Substitutions in a nanobody against a Marinomonas DUF427 protein

The target was a DUF427 domain-containing protein from an unclassified Marinomonas.

Target sequence: MLKKAPGFIDNPLHKIVITPSNTTAKVSYEGHVIAMSSHLLILDEAGLSKVVYIPVKDIKMSLLAENQHKTYCPYKGHASYWSLMLEKKTIENLAWGYKSPFLECESLINHLAFYQNKVEIELIG

Starting nanobody, numbered sequentially along the chain: DVQLVESGGGLVQPGGSLRLSCAASGRTSSIYSMGWFRQAPGKAREFVVAIDRFGFTQDAVSLEGRFTISRDNAKNTVYLQINSLRPEDTAVYYCASLDSGHGSIDTHESNVDYWGQGTLVTVSS

Structure prediction before any mutation:
């Protein structure tokens, strides 16, 4: 049972809109394809840059390792983080997701977003 | 780009207080959060405190509330008030900013978008 976000109590005009998109996203790092999906969620939050969330089923999770890093958003919840594990290098904390988001962001369950300055995200078509 | 300039470091006695400043310039409209990390000699850089553009603050639990952040929006400046200073607070204090792509305060240094040059705080009798 997901809890209501406490942030909206203190800031009720804070706006988050999550919209499905059939645009194809391809996420890669130095030629390694990490994810490819046409079942995106686009998160629009109060004056922030839009964020593309990709279903975990469309992500090559064998390349990713979850770590112990967590962050907190009073509107979305506690985020977990994943690093990219390549044979000779690790790219830390390039992806995040909400395993138990607040109720207002329930649709983010089983989706990850990628840090735009750590990966290449290409929107196709 | 964003430039961050710290000031206010120096030599203080145990039990004293100090206020650090960090002024941001450049593309300040892209900043999601500003905050402070510190690095003691021989140790990893660690999160201290941050404030996001919506006024939410987060501090490191281990610092027992002795570190308080505030913001002057008109000056694009954040302040770190350090109270009840202890010898173990001796460190270089770095201002840090995160761009709008995060959506939450991030306490891991690998996800910081811009760093200041640092200001030394020395606590000695």
């Amino acid at each position: 049972m997901l809890k209501k976000a406490p942030g909206f109590i203190d800031n009720p005009l804070h706006k988050i809109v999550i919209t499905p998109s059939n645009t194809t996203a391809k996420v890669s790092y130095e030629g390694h394809v990490i994810a490819m999906s046409s079942h995106l969620l686009i998160l629009d939050e109060a004056g922030l840059s839009k964020v593309v969330y990709i279903p975990v089923k469309d992500i090559k999770m064998s390349l990713l390792a979850e770590n112990q890093h967590k962050t907190y958003c009073p509107y979305k919840g506690h985020a977990s983080y994943w690093s990219l594990m390549l044979e000779k290098k690790t790219i830390e904390n390039l992806a995040w997701g909400y395993k138990s988001p607040f109720l207002e962001c329930e649709s983010l369950i089983n989706h990850l977003a990628f840090y735009q300055n750590k990966v290449e995200i290409e929107l196709i078509g | 780009d964003v430039q961050l300039v710290e000031s206010g470091g120096g030599l203080v006695q145990p039990g004293g207080s100090l206020r650090l400043s960090c002024a941001a310039s450049g593309r300040t409209s892209s900043i999601y959060s500003m905050g402070w990390f510190r690095q003691a000699p021989g140790k990893a850089r660690e999160f201290v405190v941050a404030i996001d553009r919506f006024g939410f603050t987060q501090d490191a639990v281990s610092l027992e509330g002795r570190f308080t952040i505030s913001r002057d929006n008109a000056k694009n400046t954040v302040y770190l008030q350090i109270n009840s200073l202890r010898p173990e607070d001796t460190a270089v204090y770095y201002c840090a900013s995160l761009d709008s792509g995060h959506g939450s305060i991030d306490t891991h240094e690998s996800n910081v978008d811009y760093w200041g040059q640092g200001t030394l705080v020395t606590v000695s009798s």

All structures and outcomes described here were computed from models of the binding interface, and none was measured.

1. The first variant carried D106S in CDR3. The binder's Asp106 had hydrogen-bonded to target His69 and Tyr81 and rested against His69 and Thr71. The substitution was predicted to be very harmful, and the complex could not be modelled with confidence. Serine is shorter and uncharged, so it probably could not reach the partners of the carboxylate.

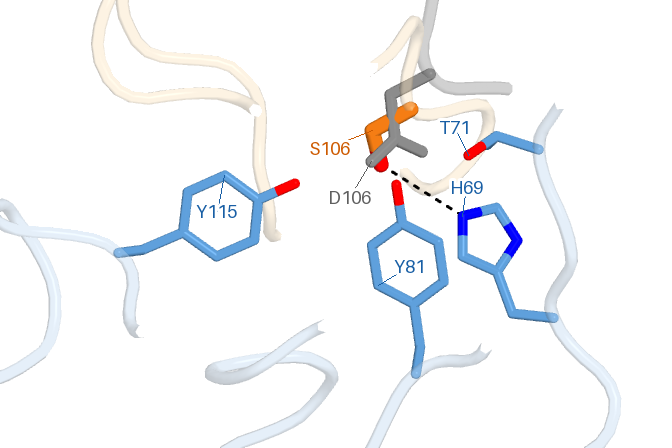
D106S near target His69, Thr71, Tyr81 and Tyr115, with the old side chain gray, the new one orange and target residues blue. Here and below, any dashes link polar atoms that lie close in one sampled model; only those that persist from model to model count as bonds in the text.

2. R53H in CDR2 was combined with N111Y in CDR3. The binder's Arg53 had lain against target Leu48, while Asn111 had touched target Tyr115 and hydrogen-bonded to Tyr115 and Lys118. This variant was predicted to bind far more weakly. No reliable binding geometry emerged. Histidine may have lacked arginine's reach, or tyrosine may have been too bulky, but the two effects could not be separated.

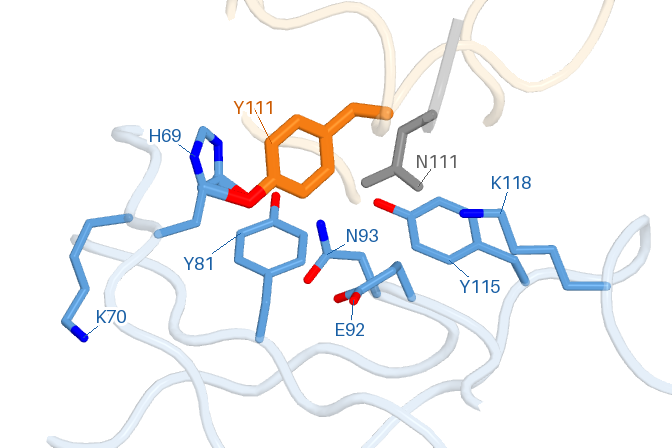
N111Y among target Tyr81, Asn93, Tyr115 and Lys118.

3. T107S removed a methyl group from a CDR3 residue that had only grazed target His69, Lys70 and Thr71. Binding was predicted to be weaker than for the starting design. Ser107 kept just a faint contact with His69. Such marginal contacts hardly explained the loss, though the branched threonine may have helped to hold the loop in shape.

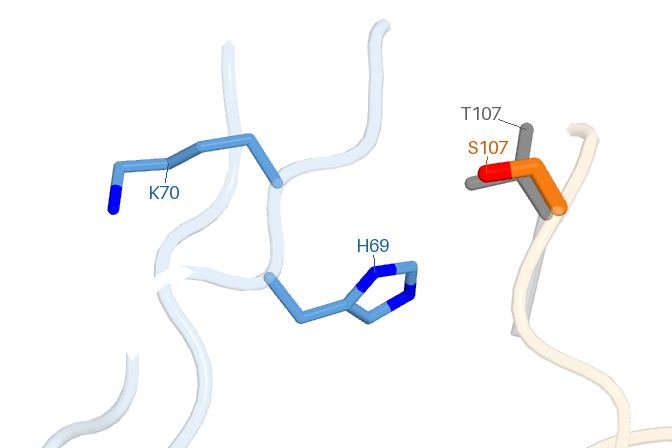
T107S beside target His69 and Lys70.

4. S100D changed a CDR3 serine that had touched target Leu48 and hydrogen-bonded to target Ser49, including its backbone. The substitution was predicted to be helpful, and this variant became the best design so far. Asp100 kept those interactions and also settled against Ser49. Its slightly longer side chain, ending in hydrogen-bond acceptors, probably fitted this spot more closely.

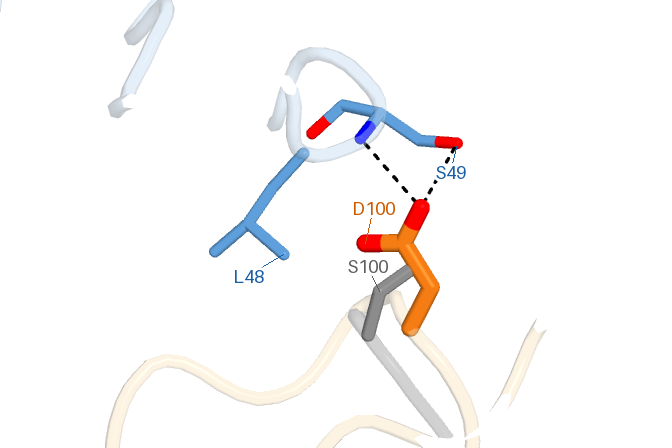
S100D beside target Leu48 and Ser49.

5. F54Y in CDR2 was paired with N111Y. The binder's Phe54 had nestled against target His14, Ala46 and Leu48. Asn111 had touched target Tyr115 and hydrogen-bonded to Lys118 and the backbone of Asn93. The pair was predicted to be very harmful relative to the best design so far, and the placement of the nanobody became uncertain. Two heavy losses now shared Tyr111, which made it suspect, although an added hydroxyl in the largely nonpolar site around position 54 could also have been costly.

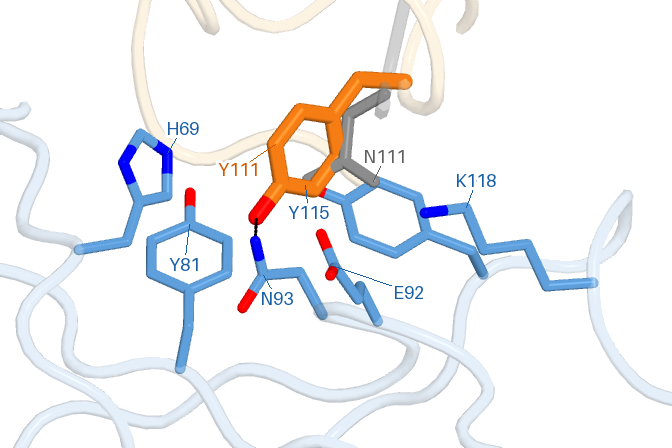
N111Y with target Glu92, Asn93, Tyr115 and Lys118.

6. F56Y and Q58L in CDR2 came together with N111M. The binder's Phe56 had rested on target Tyr72 and Pro74, Gln58 had brushed Tyr72, and Asn111 had made its contacts with target Asn93, Tyr115 and Lys118. Predicted to bind more tightly, this variant became the best design so far. Tyr56 kept both contacts, Leu58 had no lasting partner, and Met111 lay against Asn93, Tyr115 and Lys118 without hydrogen bonds. The binder's Asp106 lost hydrogen bonds to target Tyr81 and Tyr115, and its Ser110 lost one to Lys118. Flexible methionine may have compensated by fitting against the tyrosine ring and the lysine's hydrocarbon stem, but no single substitution could be credited.

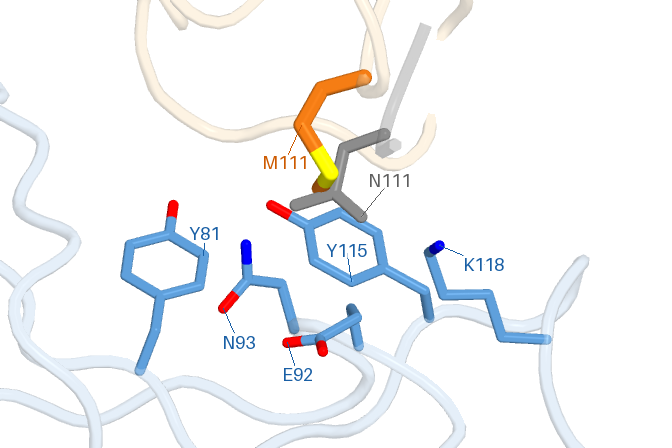
N111M among target Asn93, Tyr115 and Lys118.

7. D100P and I105L both fell in CDR3. The binder's Asp100 had touched target Leu48 and hydrogen-bonded to Ser49, whereas Ile105 had only skimmed target Thr71 and Tyr72. Much weaker binding was predicted, with no trustworthy model of the complex. Proline was the likelier cause, since it has no polar side chain and restricts the backbone, but Leu105 was not tested alone.

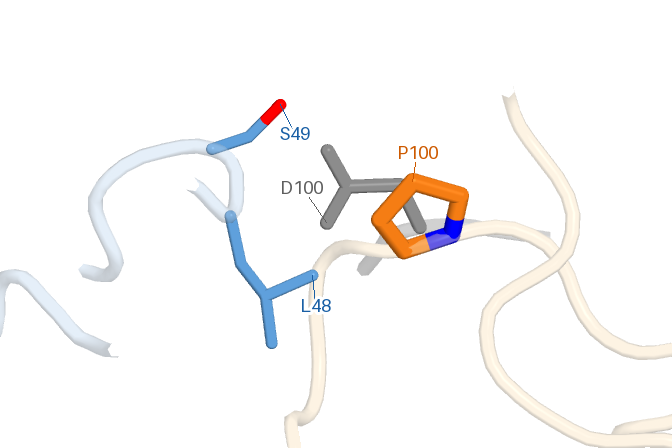
D100P next to target Leu48 and Ser49.

8. D100N replaced the carboxylate facing target Leu48 and Ser49 with a neutral amide of similar size. It was predicted to be harmless, with no clear gain, so Asp100 stayed. Asn100 still touched Leu48 and hydrogen-bonded to Ser49, although the bond to the backbone and the close fit against Ser49 were gone. Size and hydrogen bonding therefore seemed to matter more here than negative charge.

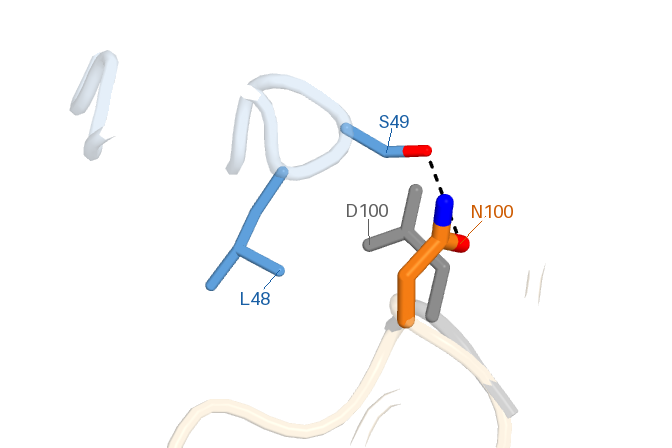
D100N with target Leu48 and Ser49.

9. F54Q put a flexible polar side chain in place of the binder's ring against target His14, Ala46 and Leu48. The variant was predicted to bind far more weakly, and it had no dependable bound structure. Because the substitution came alone, the loss could be assigned to position 54. Glutamine probably could not supply the broad nonpolar face that suited this patch.

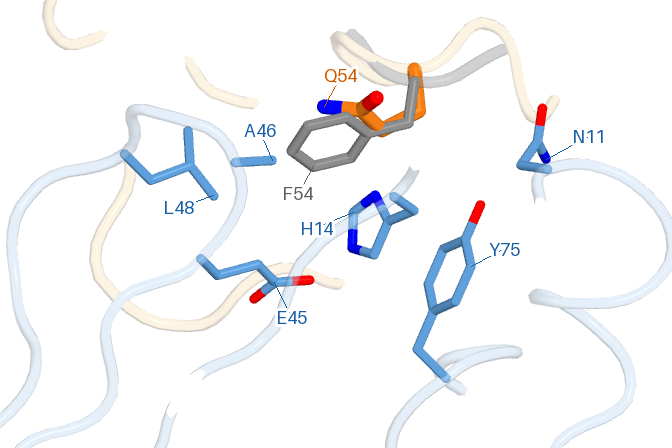
F54Q near target His14, Ala46 and Leu48.

10. S104V altered a CDR3 serine that had hydrogen-bonded to target Thr71 and touched Cys73. Predicted binding was about the same, and the substitution was not carried forward. Val104 fitted against both residues, and the binder's His102 gained hydrogen bonds to target Tyr81 and Trp96, also leaning on the latter. Meanwhile, the binder's Gly103 lost its backbone bond to target Lys76, and Asp100 drew back a little from Ser49. These changes may have cancelled out, and the serine hydroxyl appeared dispensable.

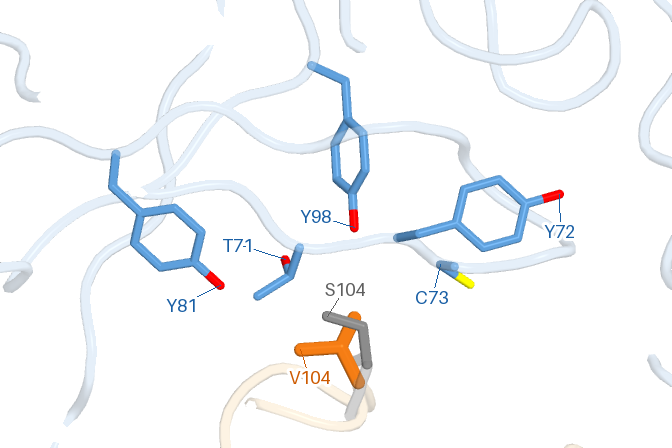
S104V beside target Thr71, Tyr72 and Cys73.

11. F54M was combined with D106K. The binder's Phe54 had covered target His14, Ala46 and Leu48, and Asp106 had hydrogen-bonded to target His69 while touching Thr71. Together the substitutions were predicted to be very harmful, leaving the binding mode unresolved. Methionine lacked the flat ring, and lysine put a long, positive side chain where a short acid had been. Either could have been responsible, since both positions had already been sensitive to single substitutions.

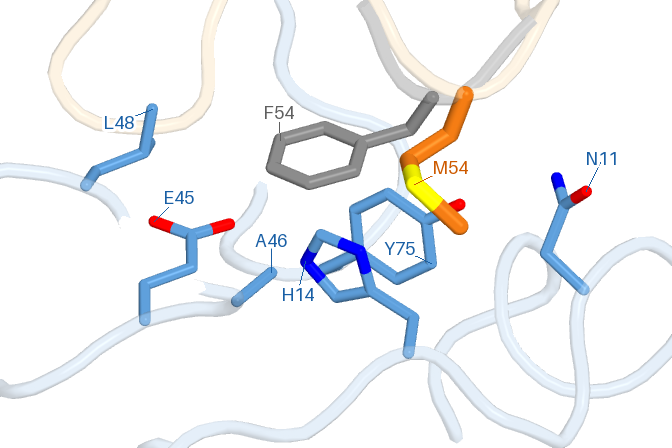
F54M facing target His14, Ala46 and Leu48.

12. Y32F in CDR1 was paired with D99M in CDR3. The binder's Tyr32 had leaned on target Leu48, and Asp99 had made no persistent contact with the target. Tighter binding was predicted, making this the best design so far. Phe32 still touched Leu48 and Met99 had no stable target partner, while the hydrogen bonds from binder Gly103 to target Lys76 and from binder Ser104 to target Thr71 disappeared. The contacts did not explain the gain. A less polar ring beside leucine or a change in loop shape may have contributed.

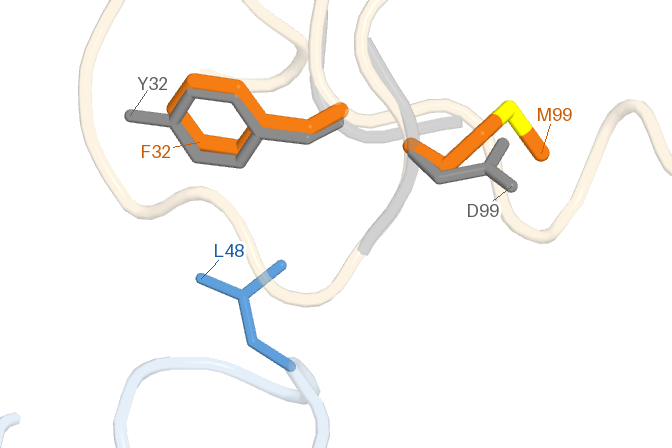
Y32F and D99M, shown with target Leu48.

13. F32Y and M111N restored two starting residues. The binder's Phe32 had touched target Leu48, and Met111 had spanned target Asn93, Tyr115 and Lys118. The combination was predicted to be harmful and was set aside. Tyr32 still met Leu48, and Asn111 touched Tyr115 and hydrogen-bonded to Lys118. Hydrogen bonds also returned from binder His102, Gly103 and Ser104 to target Tyr115, Lys76 and Thr71, respectively. Extra hydrogen bonds thus did not ensure a better design. At least one of Phe32 and Met111 was apparently useful, perhaps through nonpolar contact.

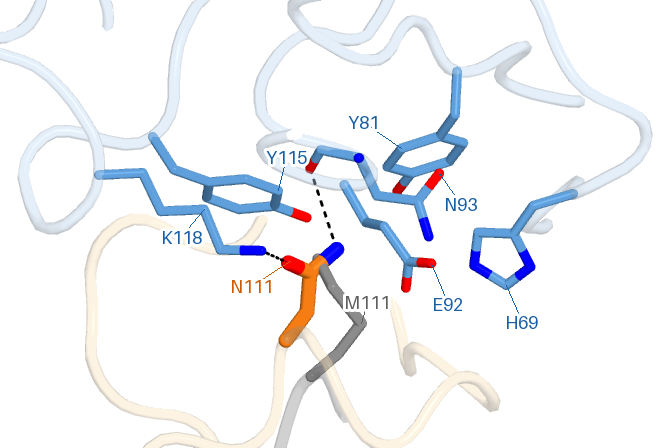
M111N near target Asn93, Tyr115 and Lys118.

14. S104K and D113Y enlarged two CDR3 residues. In the best design so far, Ser104 had sat in light contact with target Thr71, Tyr72, Cys73 and Tyr98, and Asp113 had just reached target Asn117. The variant was predicted to bind much more weakly, and no convincing complex was obtained. A site that accepted serine and valine may have had no room for a long, charged lysine, though Tyr113 could have shared the blame.

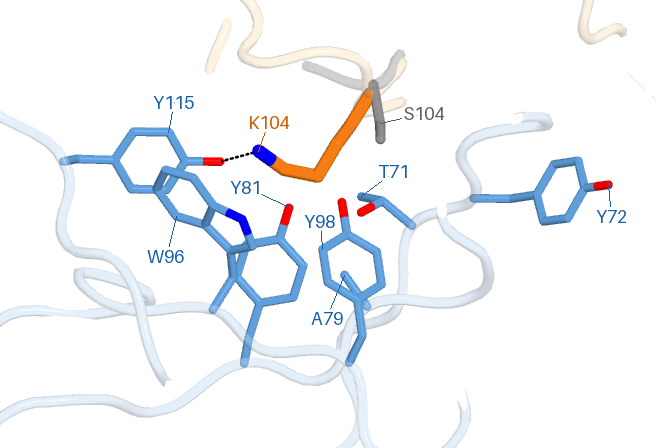
S104K among target Thr71, Tyr72, Trp96 and Tyr98.

15. H102V was combined with S104Y. The binder's His102 had rested against target Tyr115, and Ser104 had lightly touched target Thr71, Tyr72, Cys73 and Tyr98. These substitutions were predicted to be very harmful, and the nanobody could not be positioned reliably. Valine removed a ring from beside Tyr115, while tyrosine may have crowded position 104. Crowding would agree with the results for lysine and valine there, but neither substitution was isolated.

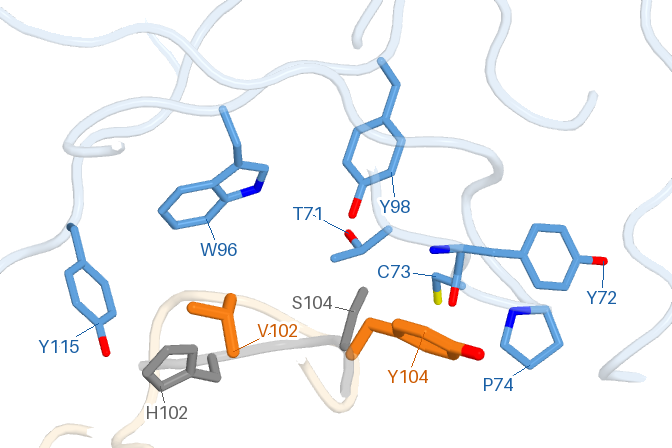
S104Y and H102V with target Thr71, Tyr72, Cys73, Tyr98 and Tyr115.

The best design overall was variant 12, which carried Y32F, F56Y, Q58L, D99M, S100D and N111M. It had a confidently modelled interface and was predicted to bind far more tightly than the starting nanobody.

Final sequence: DVQLVESGGGLVQPGGSLRLSCAASGRTSSIFSMGWFRQAPGKAREFVVAIDRFGYTLDAVSLEGRFTISRDNAKNTVYLQINSLRPEDTAVYYCASLMDGHGSIDTHESMVDYWGQGTLVTVSS

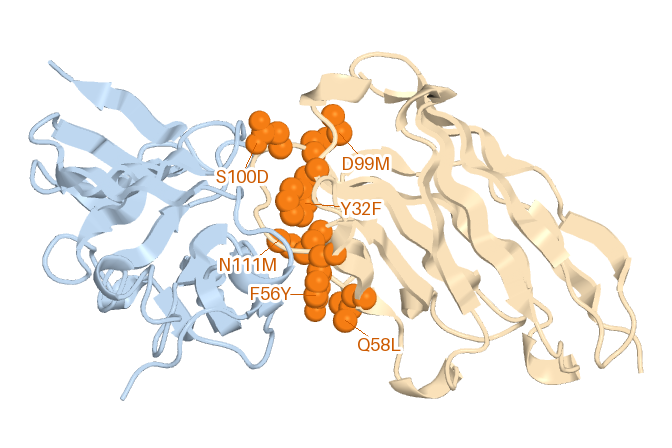
The whole final complex, with the target pale blue, the binder pale orange and the side chains that differ from the start as orange spheres.

For this target, the predictions favored a binder that surrounded target Leu48 with Phe32, Arg53 and Phe54, the last also covering target His14 and Ala46. They favored aspartate or asparagine at binder position 100 to hydrogen-bond to target Ser49, and aspartate at 106 against target His69 and Thr71. The best design also placed an aromatic ring at 56 on target Tyr72 and Pro74, histidine at 102 against target Tyr115, and methionine at 111 across target Asn93, Tyr115 and Lys118. Leu58 and Met99 were carried along without steady target contacts, and their separate value, like that of Phe32, Tyr56 and Met111, remained unknown.

The clearest changes to avoid in the binder were glutamine at 54, serine at 106 and, less severely, serine at 107. On weaker evidence from paired substitutions, the predictions also disfavored proline at 100, tyrosine at 111 and large side chains at 104, where small serine and valine were both tolerated.